Designing an antibody Fv against a bacterial ferredoxin domain protein

The target is a bacterial (2Fe-2S) ferredoxin domain-containing protein, possibly just one domain of it.

Target sequence: MGAKDLTQVERHIFLCNGTACNEKGAEGVVVLLRQMVKEIGMDTRIHTTRTRCNGRCDDGPIVIIQPDGVWYGAVTPSVAQEIVLDHLSDNLVVDSHILYRWGASIITSQVKPRP

The site is mostly helical and mixes hydrophobic side chains with polar and acidic ones. The binder is an antibody Fv, made of the variable domains of a heavy chain (HC) and a light chain (LC).

Starting design: VH: EVQLVESGGGLIQPGGSLRLSCVVSGFTSNKYAMSWIRQAPGKGLEWVSVIFGNGIKLYADSVKGRFTISRDSSQNTLYLQMNSLRAEDTAVYYCARQRSGFYAWGQGTLVTVSS VL: DIQMTQSPSPLSASVGDRVTITCQASQDDMLILNWYQQKPGKAPKLLIHDVDHLEAGVPSRFSGSGSGTDFTFTISSLQPEDIATYYCQQSVSFRPTFGGGTKVEIK

Backbone model:
């Protein structure tokens, strides 16, 4: 794979693959999210990076979206699909799985049930 | 009240063309992934196509190159343009809203391709 | 392509019976698996999303379970209104495939 043209990137997604997140299936989330981004034609505008632990692995799998400043927790394959369809494609944040938004004074560690 | 209403089905000869419509009420359809699913008489369900909120389109291999999904946001209407119709395209065609599954379905419109 | 094999099809049972339908995927790839009910002459209705999550308003006699390639849909006590065809549906990505369906009939 060639180097990504960073001048075309509109969002950078950090995918926590620390030990605890991987025990909760984070590797599968990485694979699915990357495949889904490619299928909706956004792979040149979305850059993804696997990271080590981000300090919130009890709430994992963790997905962080910049520059939006959104941290998602308990990201399953179906939650990853919703993030791609709603947040990445349509700029509609998936409220039920927000752990943290940049600038907030509290952290919402409970993961809301899917609608 | 969410309602999807398909129309435009009918009897057509092989090689012919037909355009299906799905009028949506109760939500703004251009903000969501919208799909066509078909069901041949007495048979199972087959996904046909999806259009995403960002305008990207995907097609089943069996219809690629012959069918075109589109929408008119001003009329909250989804379309399926079907060209080069074949006997195996005979089915009830449903429109549906797609997320992790298909949550809202129309009642369907029958397309019969027969000489 | 991922194939979804449903069994049995068809299925005959008595009112009050426990009914079990299985769905097997051809590959073990992080599946999103859903179950639908389709009554004669009607559009399908989503009953269960993401393996085991009942949709709002779905009776508690319906349940789902499974992982990997093997998934199960159960009606704990069959009722007359449950006569329908049931479909599983998976998405590896945004290209879903459905099982062949299981028609449930009353003996």

Numbering is sequential along each chain, and binder residues carry the label HC or LC. All structures and binding effects described here are computed predictions, and none has been measured. Each step modifies the best design so far, initially the starting design, and is compared with it.

Step 1. What does LC F94V do? This CDR-L3 phenylalanine rests against target M36, I40, Q81, V84 and L85, and its backbone hydrogen-bonds to target E39.

Prediction: The mutation is expected to reduce affinity greatly and is discarded. No reliable bound structure emerges. Valine is probably too short to fill the largely hydrophobic patch that the ring covers.

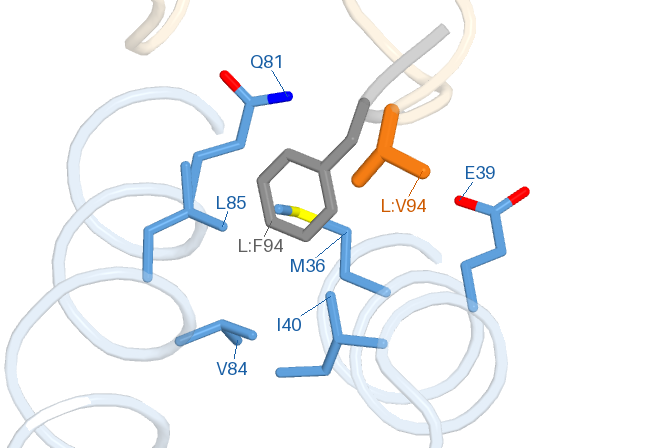
LC F94V beside target M36, E39, I40, Q81, V84 and L85, with the old side chain gray, the new one orange and target residues blue. Throughout, dashed lines are the polar contacts of just the one model drawn; some don't hold up in repeat predictions, and the text doesn't count them.

Step 2. LC I32, in CDR-L1, lies against target P77, S78 and Q81. How does LC I32L fare?

Prediction: Predicted binding is essentially unchanged, so isoleucine stays. Leucine keeps those contacts and also reaches target L32. The surface seems to accept either shape, with no evident reward for the extra contact.

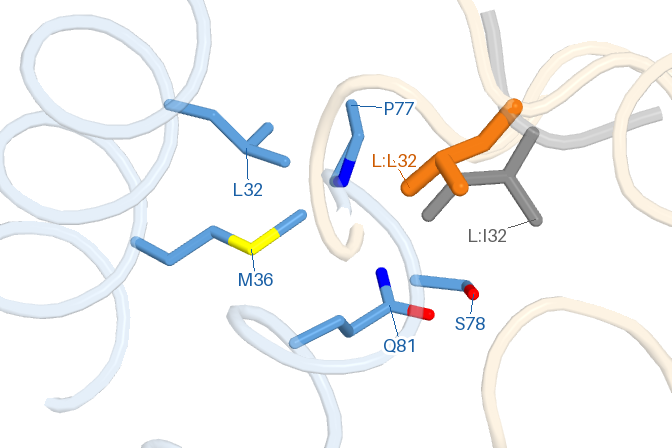
LC I32L with target L32, M36, P77, S78 and Q81.

Step 3. What follows from LC S91T, at a CDR-L3 serine that only grazes target Q81?

Prediction: It is predicted to weaken binding sharply, and serine is kept. The complex cannot be modelled with confidence. So light a contact does not explain the loss, although threonine's added methyl group might crowd the loop.

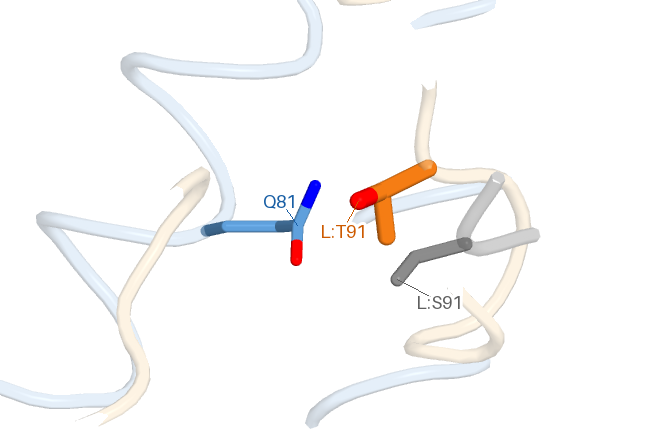
LC S91T with target Q81.

Step 4. In CDR-H3, the backbone of HC S100 hydrogen-bonds to target Q81. What is the effect of HC S100T?

Prediction: Affinity is expected to stay about the same, and the mutation is not adopted. The hydrogen bond gives way to faint contacts with target S78, Q81 and E82, suggesting that it is dispensable.

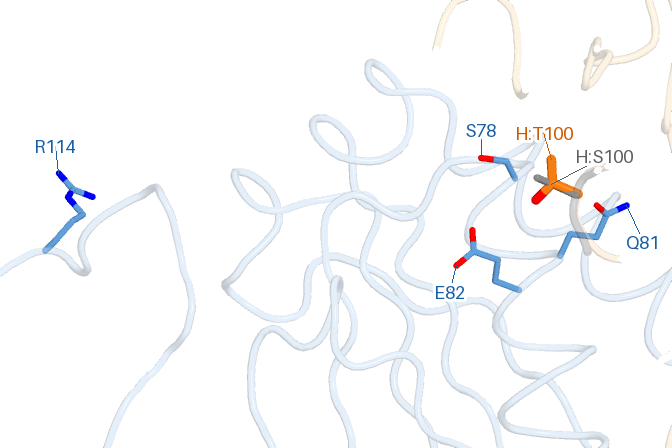
HC S100T with target S78, Q81, E82 and R114.

Step 5. What about HC F52M+S100T? HC F52, in CDR-H2, sits against target I40 and L85, while HC S100 has its backbone bond to target Q81.

Prediction: Predicted binding is reduced, and the pair is dropped. The new contacts are uncertain. Since HC S100T alone makes little difference, the likelier cause is HC F52M, whose flexible chain may cover the hydrophobic surface less well than a flat ring.

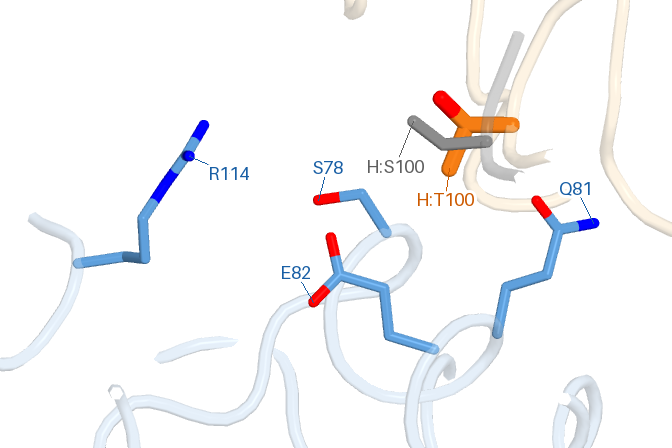
HC S100T, one mutation of the pair, with target S78, Q81, E82 and R114.

Step 6. LC R95, in CDR-L3, makes only marginal contact with target E39. What does LC R95S do?

Prediction: This change is expected to reduce affinity, so arginine remains. The variant has no dependable placement on the target. Arginine may offer a useful positive charge near the glutamate, or it may support the loop's shape.

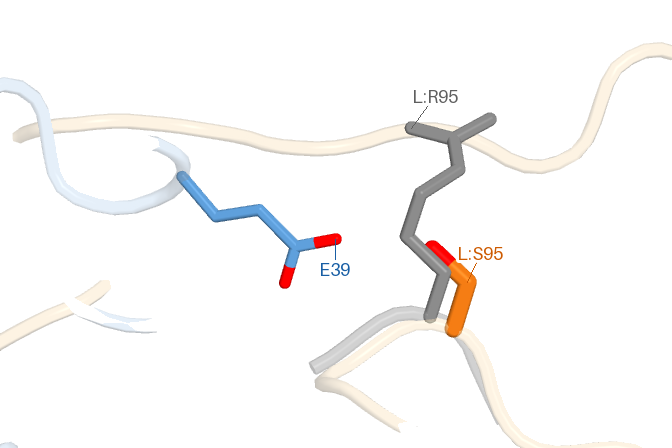
LC R95S with target E39.

Step 7. How does HC L58N + LC R95Y fare, given that both original residues just brush target E39?

Prediction: The pair is predicted to weaken binding and is set aside. No trustworthy structure shows why. Tyrosine, like serine, removes the charge of LC R95, which could be a shared cause, but losing the CDR-H2 leucine may also matter.

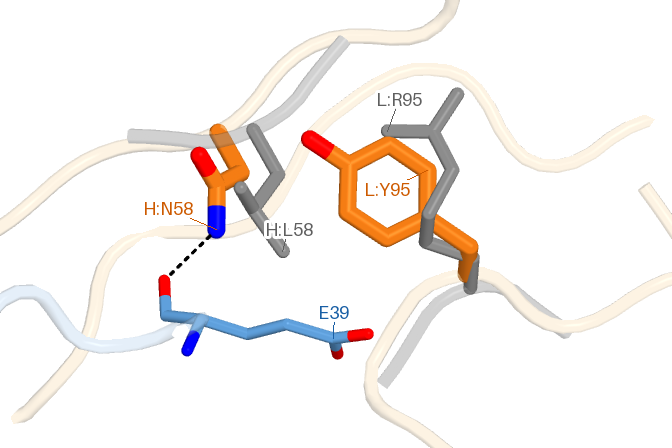
HC L58N + LC R95Y with target E39.

Step 8. LC D50, in CDR-L2, hydrogen-bonds to target S78. What happens with LC D50P?

Prediction: There is little change in predicted binding, and aspartate is retained. Proline loses the hydrogen bond and meets target P115 instead. Either the new contact compensates or the bond contributes little.

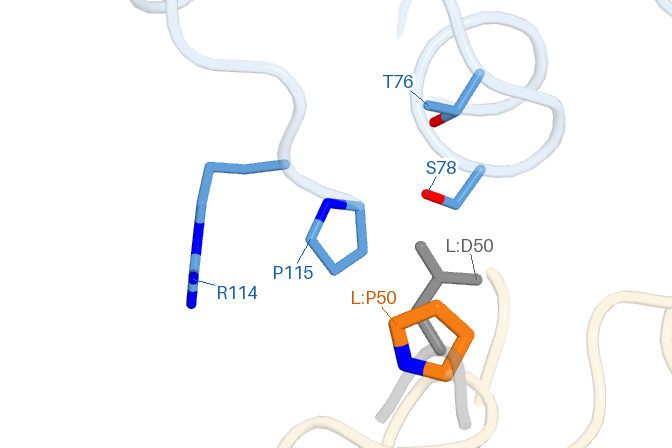
LC D50P with target T76, S78, R114 and P115.

Step 9. What does HC N54Y do, at a CDR-H2 asparagine that hydrogen-bonds to the backbone of target I40?

Prediction: Predicted binding is greatly reduced, so the starting design remains the best design so far. The bound arrangement is unresolved. Tyrosine is plausibly too long to place a hydrogen-bond donor where asparagine does.

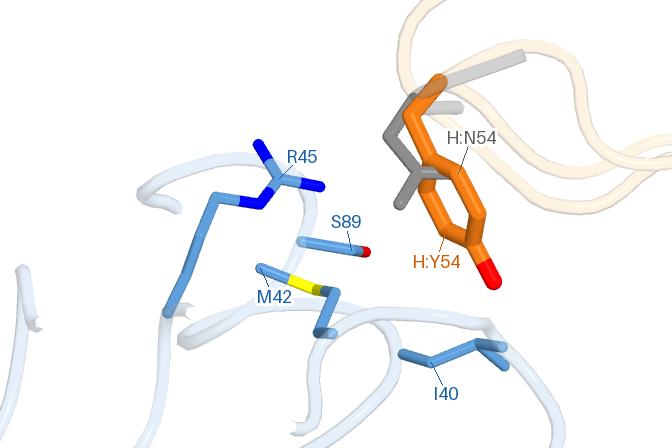
HC N54Y with target I40, M42, R45 and S89.

Step 10. HC N30, in CDR-H1, has no consistent contact with the target. What is the effect of HC N30K?

Prediction: The mutation is expected to enhance affinity and is carried forward. Lysine forms a salt bridge with target D86 and leans on target L92, while HC R99 loses its salt bridge to target E82. The longer, positive side chain probably helps by reaching an acidic group that asparagine cannot.

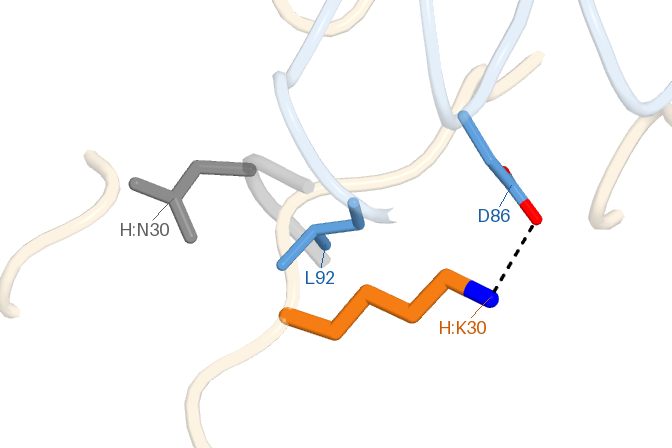
HC N30K with target D86 and L92, the earlier binder superimposed on the variant's pose.

Step 11. What comes of HC I56H+Q98R? HC I56, in CDR-H2, rests on target I40, and HC Q98, in CDR-H3, scarcely reaches target L85.

Prediction: Together they are predicted to strengthen binding, and both join the best design so far. Histidine lies against target I40 and G41 and hydrogen-bonds to the backbone of target E39. Arginine hydrogen-bonds to target Q81, and HC N54 gains a backbone-to-backbone bond with target S89. These added polar contacts may explain the gain, but neither mutation can be credited alone.

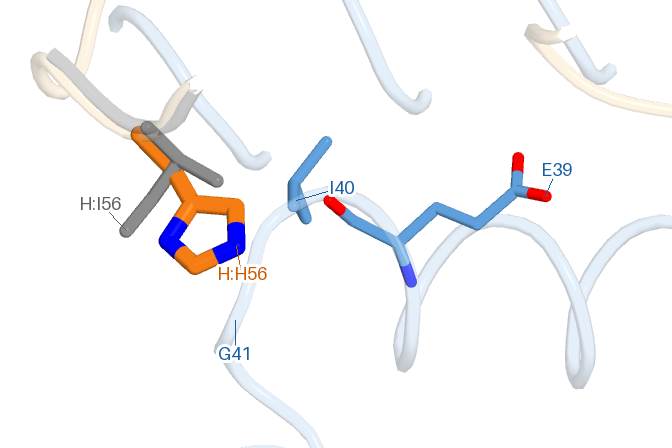
HC I56H with target E39, I40 and G41.

Step 12. At this point HC R99 forms a salt bridge with target D86, and HC S100 only skims target S78, Q81 and E82. How does HC R99G+S100T fare?

Prediction: Predicted binding is improved, and both mutations are kept. Glycine gives up the salt bridge and lightly touches target Q81 and L85, while threonine settles against target S78. With HC K30 already pairing with target D86, the arginine may be redundant, and glycine may let the loop seat threonine better. HC S100T is neutral in the starting design, but its share here is not isolated.

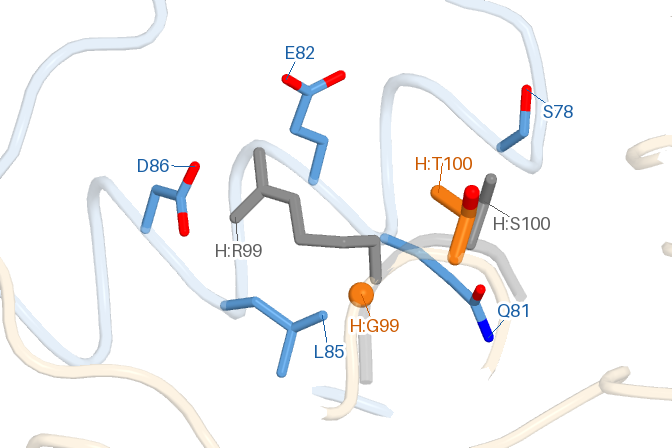
HC R99G+S100T with target S78, Q81, E82, L85 and D86.

Step 13. What does HC N54H + LC V92G do? HC N54 hydrogen-bonds to the backbones of target I40 and S89 and rests against the latter, while LC V92, in CDR-L3, grazes target L32 and Q81.

Prediction: Expected affinity is about the same, and neither mutation is adopted. Histidine keeps the bond to target I40, contacts target I40, M42 and S89, and hydrogen-bonds to that serine, as does the backbone of HC G53. LC G92 retains valine's faint contacts. Histidine, being more compact than tyrosine, seems able to take over asparagine's role, though the pair's extra contacts bring no net benefit.

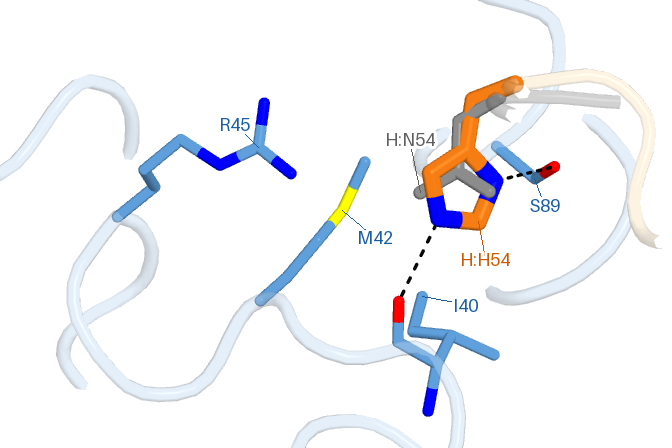
HC N54H with target I40, M42, R45 and S89.

Step 14. HC T28, in CDR-H1, has no lasting target contact, and LC I32 lies against target P77, S78 and Q81. What follows from HC T28K + LC I32L?

Prediction: The combination is expected to reduce affinity and is rejected. The new lysine finds no steady partner, leucine keeps isoleucine's contacts, and HC K30 no longer rests on target L92. Because LC I32L is neutral in step 2, a disturbance of CDR-H1 by HC T28K is plausible, though that mutation is not tested alone.

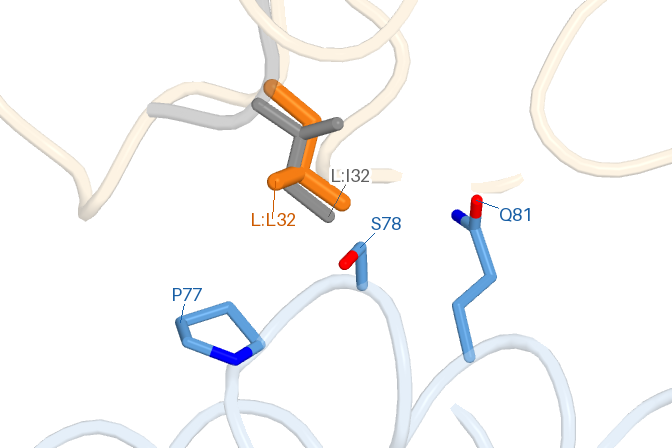
LC I32L with target P77, S78 and Q81.

Step 15. What is the effect of HC L58F + LC I32V? HC L58 now sits against target E39, and LC I32 still meets target P77, S78 and Q81.

Prediction: These mutations are predicted to weaken binding severely, and neither is kept. Without a reliable model of the complex, the cause is open. Phenylalanine may be too bulky beside target E39, valine may be too short for its patch, or both.

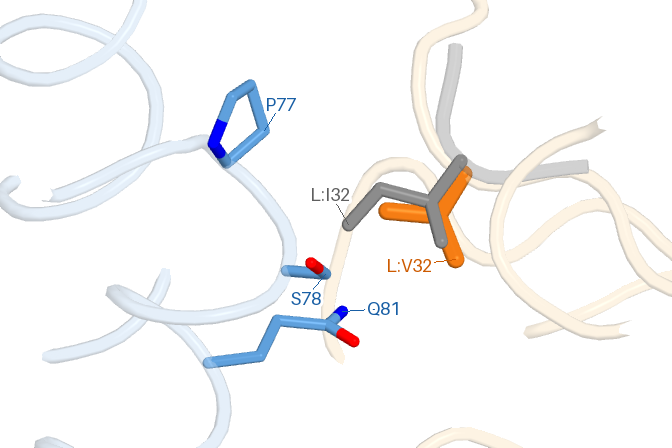
LC I32V with target P77, S78 and Q81, the variant superimposed on the earlier design's pose.

The best design overall is the one from step 12, carrying HC N30K+I56H+Q98R+R99G+S100T with an unchanged LC. Its predicted binding is greatly improved over the start, and its interface is modelled with confidence.

Final design: VH: EVQLVESGGGLIQPGGSLRLSCVVSGFTSKKYAMSWIRQAPGKGLEWVSVIFGNGHKLYADSVKGRFTISRDSSQNTLYLQMNSLRAEDTAVYYCARRGTGFYAWGQGTLVTVSS VL: DIQMTQSPSPLSASVGDRVTITCQASQDDMLILNWYQQKPGKAPKLLIHDVDHLEAGVPSRFSGSGSGTDFTFTISSLQPEDIATYYCQQSVSFRPTFGGGTKVEIK

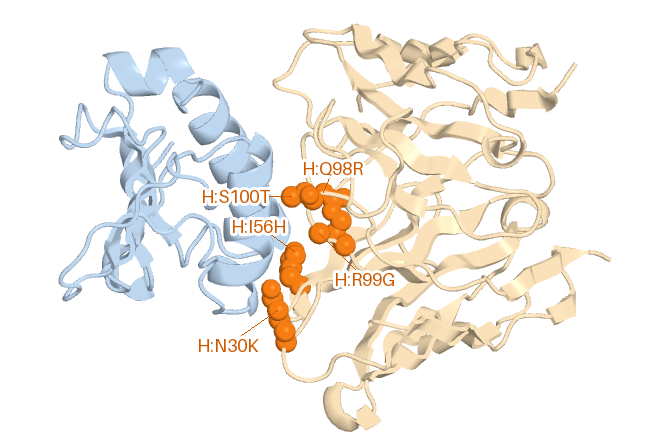
The whole final complex, with the target pale blue, the binder pale orange and side chains that differ from the start as orange spheres.

The predictions favor aromatic rings at LC 94 and HC 52, covering the hydrophobic patch around target I40 and L85. Beside them, they favor compact hydrogen-bond donors facing the target backbone: asparagine at HC 54, where histidine also appears tolerated, and histidine at HC 56, introduced together with arginine at HC 98. Aliphatic side chains suit the flanks, with leucine at HC 58 and isoleucine at LC 32, and a small serine at LC 91 hydrogen-bonds to target Q81 in the final model.

At the acidic edge, the predictions favor lysine at HC 30 facing target D86, with neighboring HC K31 contacting target D90. With these in place, they prefer glycine and threonine together at HC 99 and 100. They argue against trading the central rings for smaller or flexible side chains, adding a branch at LC 91, placing tyrosine at HC 54 or removing the arginine at LC 95. More tentatively, they also disfavor adding a positive charge where it has no partner on the target.